# Varying a nanobody against a pentatricopeptide repeat protein

Our target is a pentatricopeptide repeat-containing protein from Mesangiospermae.

Target sequence: MSKEGLIAAKELKRLQTKLVRLDRFISSHVSRLLKSDLVSVLAEFQRQDQVFLCMKLYEVVRREIWYRPDMFFYRDMLMMLARNKKVDETKKVWQDLKKEGVLFDQHTFGDLVRVFLDNELPFEAIRLYEEMRDSPDPPLSLPFRVILKGLVPYPELREKVKEDFLELFPGMVVYDPPEDLCDETDEEDEARTDSDLD

Starting nanobody, numbered sequentially along its chain: EVQLVESGGGLVQPGRSLTLSCAASGFTVDSYMMGWYRQAPGKQRELVAAIREDIANYADSVKGRFTISRDNAKNSIYLQMNSLRPEDTALYYCARLGILMGEEEDNYWGQGTQVTVSS

Backbone model:
């Protein structure tokens, strides 16, 4: 991060309790930063979980007429918002990226769904999963495994995703910790398999 | 859908107090910068107070007399107006402010509640 970026970041933090002065500083100084400095300051605030300042800088970047943020810009915002359990901000960022036509690849979808699950936001995670399923990017087994591991605390949701996974990738094995811990023990019959496999 | 519904306006004598309320729906008030604006007859609408989390800012004309607050359980914000003056007579609007405060086109507005201060 350049000297100009470091100075701007320090001033933004100092002004965050002075809402009117903060926005004046943004409109007069921050909007004139080089794009590389602006993106670097945003990334540093994402690392620090400075949600309020991140949302301010997010809007500054998005309003640049000649700059189109890529999927990584939106991914990094969503990752930070998930860690901070910011549901309304997540909805806003999602609506923005959909309006801009941003497409995530399947690995990015898997990681995003997983971070929402790991932060106890299963409803947001499932909405992202549905977007992953509707995506034109072809499904991959690894993103599903990442999601399924994150769904262990949510058994009803996990069963739905497991059915999708097994349909898409026949013959692959899914980790099922409560049932798989019985290894080869006792004479349980395999007739006890659950499920209506067809 | 975002909705803001103000209440608590009325006719009061100078020196008295009023509390304005704003019930929000369609979003969580603690996720946004919220504010109260007012528009006196023949004047432009002006910011009176803004709040983010527990940080509040006020217009100079109301500092020390008005207090903005937030109740997350009721998804509402309030404006306690003390020591009211005839100059405070205005239509008061609750607003959800856009992320960049100076962009009022990004605000969501309530319908307004009238406060009239006269002897």
């Amino acid at each position: 991060m350049s000297k100009e970026g470091l100075i701007a970041a320090k001033e933004l933090k100092r002004l965050q309790t002075k809402l009117v002065r903060l926005d004046r500083f943004i409109s007069s100084h921050v909007s004139r930063l080089l794009k590389s400095d602006l993106v670097s300051v945003l990334a540093e605030f994402q690392r620090q979980d400075q949600v309020f300042l991140c949302m301010k800088l997010y809007e500054v970047v998005r309003r640049e007429i000649w700059y189109r943020p890529d999927m990584f810009f939106y991914r990094d915002m969503l990752m930070m918002l998930a860690r901070n359990k910011k549901v309304d901000e997540t909805k806003k960022v999602w609506q923005d990226l959909k309006k801009e036509g941003v497409l995530f690849d399947q690995h990015t979808f898997g990681d995003l769904v997983r971070v929402f699950l790991d932060n106890e936001l299963p409803f947001e995670a499932i909405r992202l999963y549905e977007e992953m399923r509707d995506s034109p990017d072809p499904p991959l087994s690894l993103p599903f495994r990442v999601i399924l591991k994150g769904l262990v605390p949510y058994p009803e949701l996990r069963e739905k995703v497991k059915e999708d996974f097994l349909e898409l990738f026949p013959g692959m094995v899914v980790y099922d910790p409560p049932e798989d811990l019985c290894d080869e023990t006792d004479e349980e019959d395999e007739a006890r398999t659950d499920s209506d496999l067809d | 859908e975002v909705q803001l519904v103000e209440s608590g306006g009325g006719l009061v004598q100078p020196g008295r107090s009023l509390t304005l309320s704003c019930a929000a729906s369609g979003f969580t008030v603690d996720s946004y910068m919220m504010g109260w604006y007012r528009q006196a007859p023949g004047k432009q609408r002006e910011l009176v107070a803004a709040i983010r989390e527990d940080i509040a800012n006020y217009a100079d004309s109301v500092k020390g007399r008005f207090t903005i607050s937030r109740d997350n359980a009721k998804n509402s914000i309030y404006l306690q107006m003390n020591s009211l003056r005839p100059e405070d007579t205005a239509l008061y609007y609750c607003a959800r402010l856009g992320i960049l405060m100076g962009e009022e086109e990004d605000n969501y507005w309530g319908q307004g509640t009238q406060v009239t201060v006269s002897s």

Nothing here is measured: the structures and the effects on binding are all computational predictions.

## 1. Threonine at position 52

We begin with threonine in place of the nanobody's Arg52, and the candidate is a far poorer predicted binder. In CDR2, the arginine rests against target Leu19 and Phe52 and hydrogen-bonds to the backbone of target Gln16. Threonine yields no reliable pose, so we can only suspect that losing those contacts matters. The starting design remains our baseline.

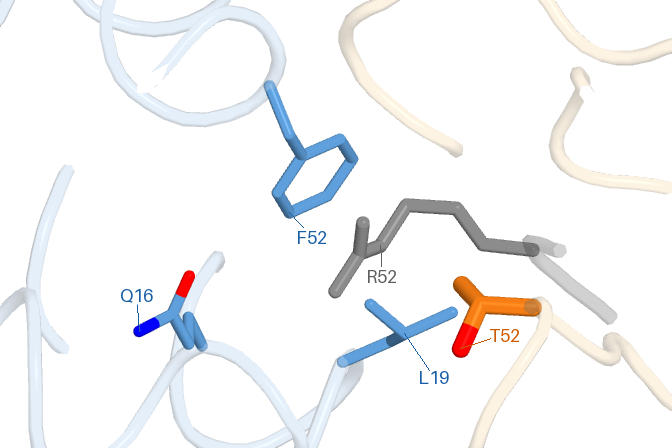
Threonine (new, orange) in place of Arg52 (old, gray), with target Gln16, Leu19 and Phe52 in blue. Here and below, any dashes link polar atoms that lie close in one sampled model; a bond that most other predictions lack is treated as absent in the text.

## 2. Phenylalanine at position 101

Phenylalanine in place of Met101, in CDR3, is predicted to impair binding severely. Methionine lies against target Leu19, Val20 and Asp23, and its backbone hydrogen-bonds to that aspartate. The candidate cannot be placed with confidence, perhaps because a rigid ring fits badly where a flexible chain sits. We keep methionine.

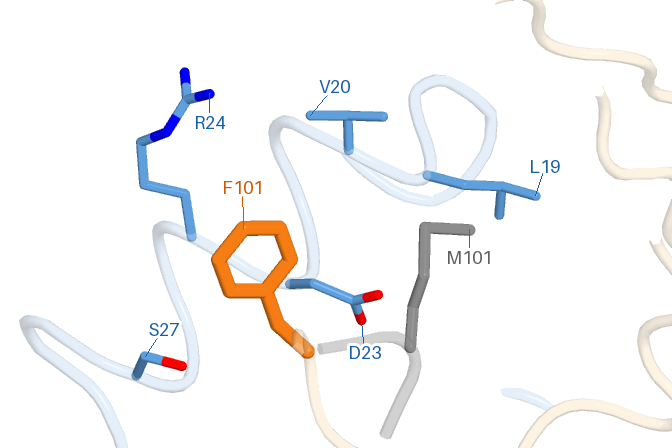
Phenylalanine in place of Met101, with target residues including Leu19, Val20 and Asp23.

## 3. Aspartate at position 57

Aspartate in place of Asn57, in CDR2, outperforms the baseline in silico. Asparagine hydrogen-bonds to the target backbone at Thr17 and Leu19. Aspartate bonds at Leu19 and Val20 instead, and extends the packing from Leu19 to Val20. A carboxylate plausibly suits this spot because a target helix begins here, where backbone NH groups tend to be free.

Elsewhere, binder Ile55 gains contact with target Leu19, while hydrogen bonds from the binder's Thr28 backbone to target Asp88 and from binder Arg52 to target Gln16 disappear. This candidate becomes the baseline.

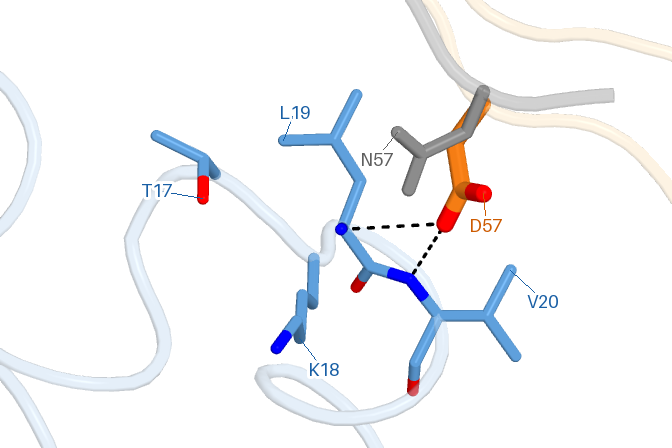
Aspartate in place of Asn57, with target Thr17, Lys18, Leu19 and Val20.

## 4. Valine at position 55

With valine in place of Ile55, also in CDR2, predicted binding is essentially unchanged. Both side chains meet target Thr17 and Leu19, so isoleucine's extra carbon appears to contribute little. The baseline stands.

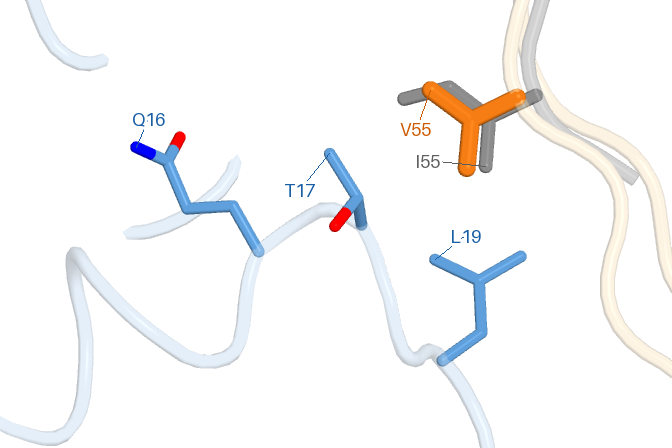
Valine in place of Ile55, with target Gln16, Thr17 and Leu19.

## 5. Lysine at position 33

Moving to CDR1, lysine in place of Met33 is predicted to destabilize the complex greatly. In the baseline, methionine leans on target Phe52; with lysine, no dependable arrangement emerges. Burying a charge beside a hydrophobic surface is a likely cost, and methionine stays.

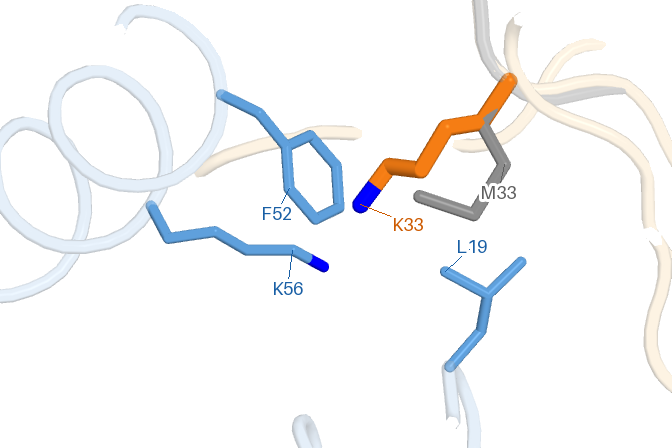
Lysine in place of Met33, laid onto the baseline's pose, with target Leu19, Phe52 and Lys56.

## 6. Lysine at position 100

Lysine in place of Leu100, in CDR3, is far inferior by the score. Leucine nestles against Lys56, Glu59 and Val60 on a target helix. Two of those are charged, but their carbon segments can still offer a nonpolar surface, which may suit leucine better. The candidate's pose is too uncertain to confirm this. We retain leucine.

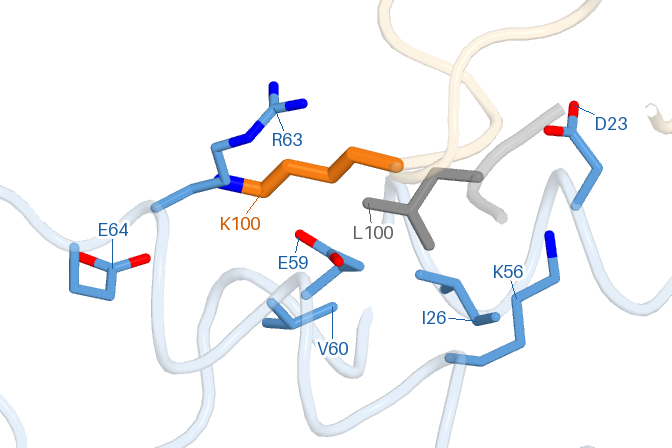
Lysine in place of Leu100, with target residues including Lys56, Glu59 and Val60.

## 7. Tryptophan at position 100

Tryptophan in place of Leu100 underperforms in silico by a wide margin. Leucine's fit against target Lys56, Glu59 and Val60 gives way to an unresolved binding mode. Hydrophobicity alone seems insufficient, and the double ring may be too bulky. The baseline holds.

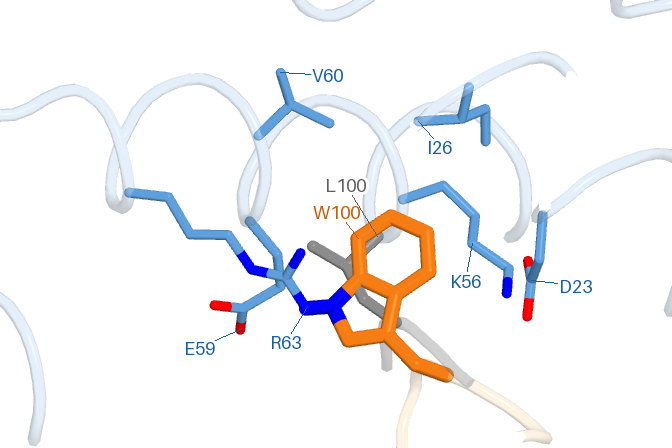
Tryptophan in place of Leu100, with target residues including Lys56, Val60 and Arg63.

## 8. Serine at position 33

Serine in place of Met33 makes a poorer predicted binder. Methionine sits against target Phe52, whereas the short, polar serine hardly reaches it. This suggests that the position benefits from nonpolar length, and we carry methionine forward.

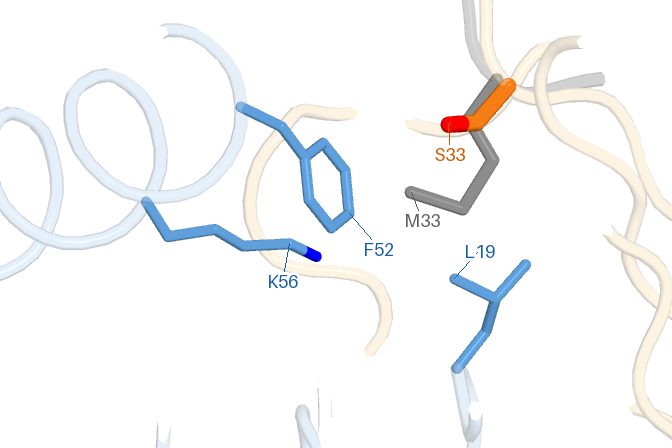
Serine in place of Met33, with target Leu19, Phe52 and Lys56.

## 9. Tyrosine at position 102

Tyrosine in place of Gly102, in CDR3, is predicted to improve binding. Glycine offers only a backbone hydrogen bond to target Asp23. Tyrosine instead spreads across target Asp23, Ile26 and Ser27, and binder Asp57 gains a salt bridge to target Arg21. The ring probably helps by covering helix surface that glycine leaves bare. We adopt this candidate as the baseline.

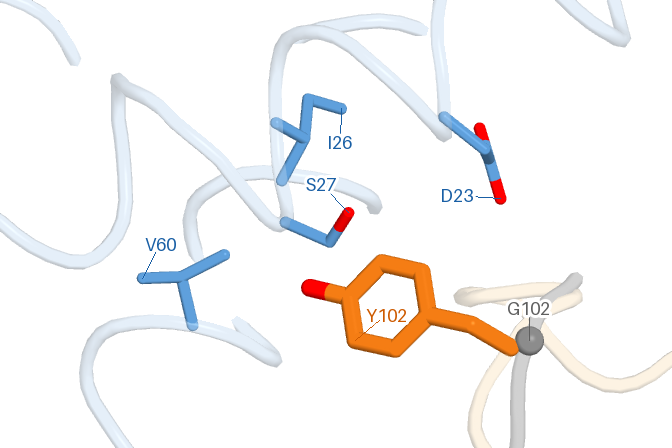
Tyrosine in place of Gly102, with target Asp23, Ile26, Ser27 and Val60.

## 10. Tyrosine at position 100

Put tyrosine in place of Leu100, and we get a much poorer predicted binder. Leucine still contacts target Lys56, Glu59 and Val60, but the candidate has no trustworthy placement. Together with lysine and tryptophan, this points to a preference for something compact and aliphatic. Leucine stays.

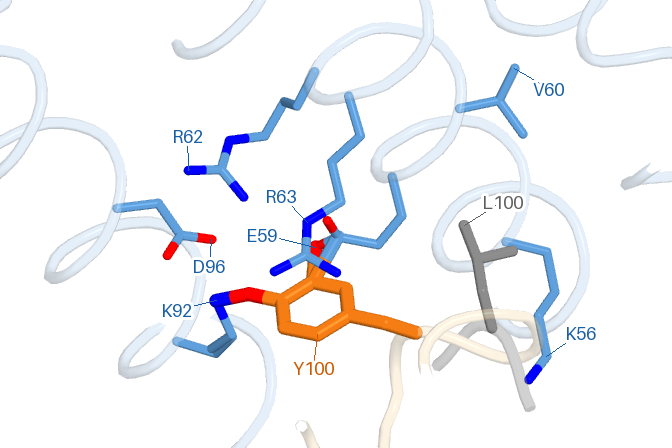
Tyrosine in place of Leu100, with target residues including Lys56, Glu59 and Val60.

## 11. Threonine at position 99

Threonine in place of Ile99, in CDR3, is about level with the baseline by the score. It preserves the packing against target Met55, Lys56 and Glu59 and the backbone hydrogen bond to Lys56. Contact with target Lys92 goes, while the backbone of binder Tyr102 gains a hydrogen bond to target Asp23. The shared contacts apparently suffice, and we keep isoleucine.

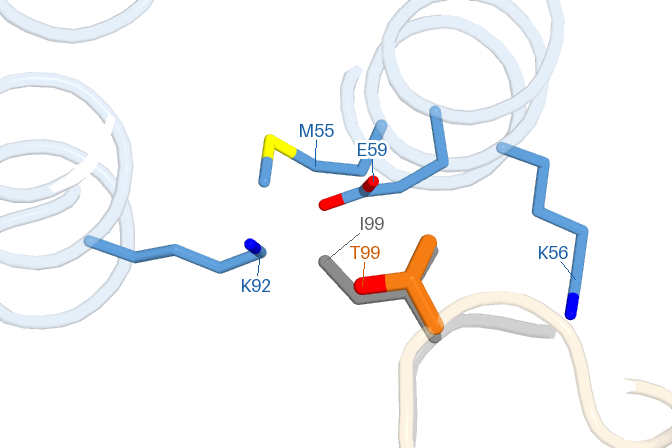
Threonine in place of Ile99, with target Met55, Lys56, Glu59 and Lys92.

## 12. Lysine at position 33, with Tyr102 present

On the current baseline, lysine in place of Met33 underperforms heavily in silico. Methionine here touches target Leu19, and lysine again leaves the pose in doubt. With either target neighbor, the setting seems too hydrophobic for a charge. The baseline is unchanged.

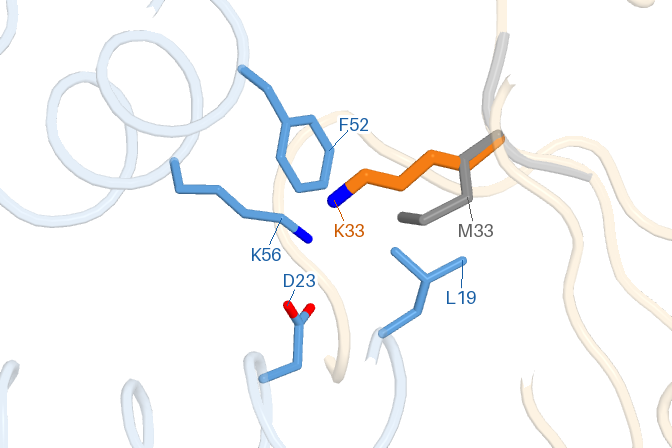
Lysine in place of Met33, laid onto the baseline's pose, with target Leu19, Asp23, Phe52 and Lys56.

## 13. Asparagine at position 32

Asparagine in place of Tyr32, in CDR1, makes little difference to predicted binding. Tyrosine only grazes target Asp88, and asparagine has no consistent partner, so there is probably little to lose. Tyrosine remains.

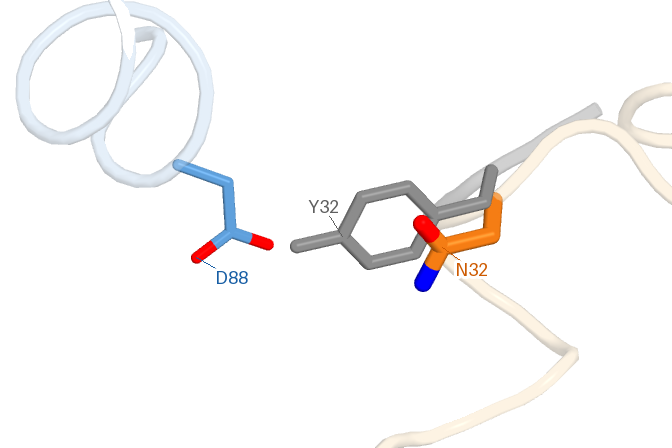
Asparagine in place of Tyr32, with target Asp88.

## 14. Tyrosine at position 52

Tyrosine in place of Arg52 roughly matches the baseline in silico. Like arginine, it lies against target Leu19 and Phe52, and binder Met101 picks up target Val20. A positive charge therefore looks dispensable here, though arginine stays.

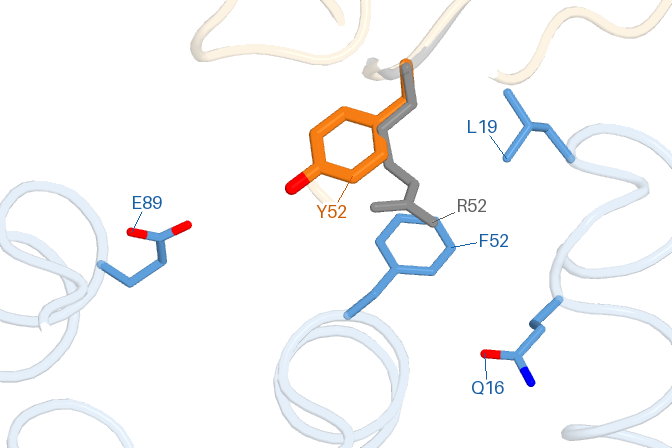
Tyrosine in place of Arg52, with target Gln16, Leu19, Phe52 and Glu89.

## 15. Valine at position 52

With valine in place of Arg52, the complex is predicted to be about as stable as before, so the baseline stands. Valine also reaches target Leu19 and Phe52. Binder Tyr102 gains a backbone hydrogen bond to target Asp23, while binder Asp57 loses its bridge to target Arg21.

Why does the similarly sized threonine fare so differently? Its hydroxyl may suit this hydrophobic patch poorly, but it was tried on another baseline, so we cannot separate polarity from context.

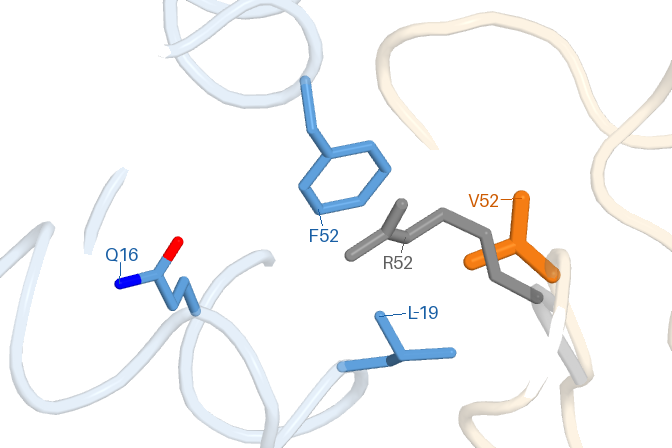
Valine in place of Arg52, with target Gln16, Leu19 and Phe52.

## 16. Tyrosine at position 101

Tyrosine in place of Met101 is predicted to impair binding. It keeps the contacts with target Asp23 but trades packing against target Leu19 for a hydrogen bond to that residue's backbone. Binder Met33, Leu100 and Tyr102 gain contacts, yet salt bridges vanish between binder Asp57 and target Arg21, and from binder Glu103 and Glu105 to target Arg63. As with phenylalanine, a ring may unsettle the loop. We keep methionine.

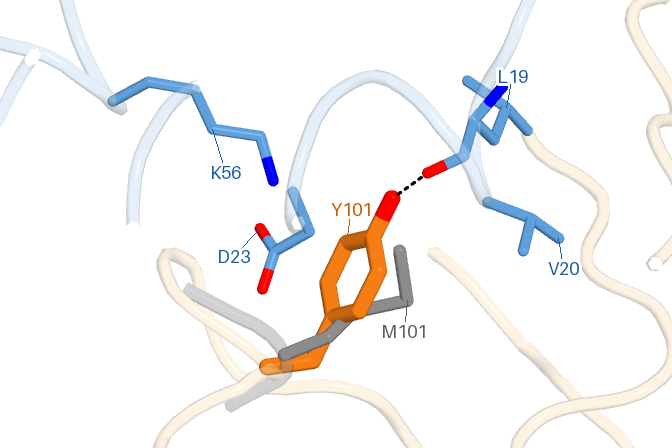
Tyrosine in place of Met101, with target Leu19, Val20, Asp23 and Lys56.

## 17. Glutamate at position 58

Glutamate in place of Tyr58, in CDR2, is superior by the score. Either residue merely brushes target Val20. The binder's framework Leu47 now meets that valine, while binder Asp57 loses its bridge to target Arg21. These contacts do not clearly explain the gain. The replacement joins the baseline.

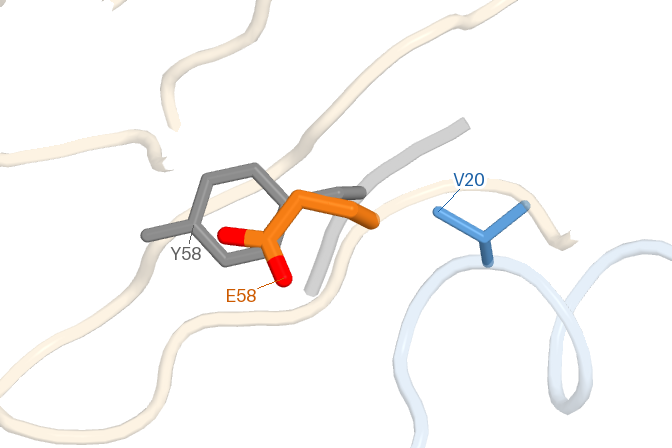
Glutamate in place of Tyr58, with target Val20.

## What the predictions favor

That last candidate is our best overall. Carrying Asp57, Glu58 and Tyr102, it is a far better predicted binder than the start, with a confidently modelled interface.

Final sequence: EVQLVESGGGLVQPGRSLTLSCAASGFTVDSYMMGWYRQAPGKQRELVAAIREDIADEADSVKGRFTISRDNAKNSIYLQMNSLRPEDTALYYCARLGILMYEEEDNYWGQGTQVTVSS

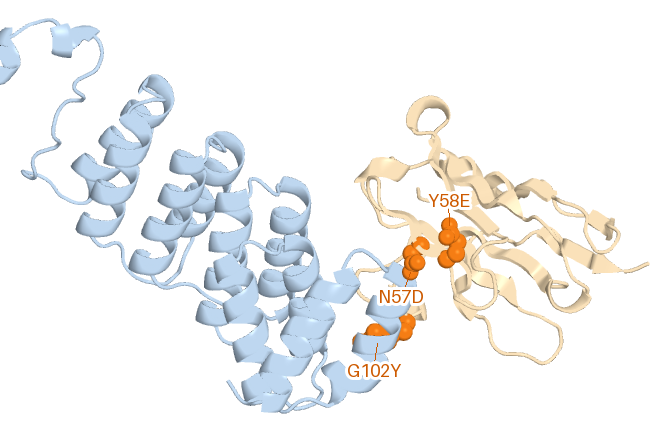
The final complex, target in pale blue and binder in pale orange, with the replacements Asp57, Glu58 and Tyr102 as orange spheres.

So what does this target want? Around its Leu19 and Phe52, the predictions favor nonpolar contact from the binder: methionine at 33, isoleucine or valine at 55, and arginine, tyrosine or valine at 52. They favor aspartate at 57, accepting hydrogen bonds from the target backbone, and glutamate at 58 for less evident reasons.

Along the target's helices, they favor a CDR3 with isoleucine or threonine at 99, compact leucine at 100, flexible methionine at 101 and tyrosine at 102. Acidic binder residues complete the modelled interface, although no candidate varies them: Asp60 pairs with target Arg21, and Glu103, Glu105 and Asp106 with target Arg63.

The predictions argue against lysine or serine at binder position 33, lysine at 100, aromatic rings at 100 or 101 and, at least in the starting design, threonine at 52.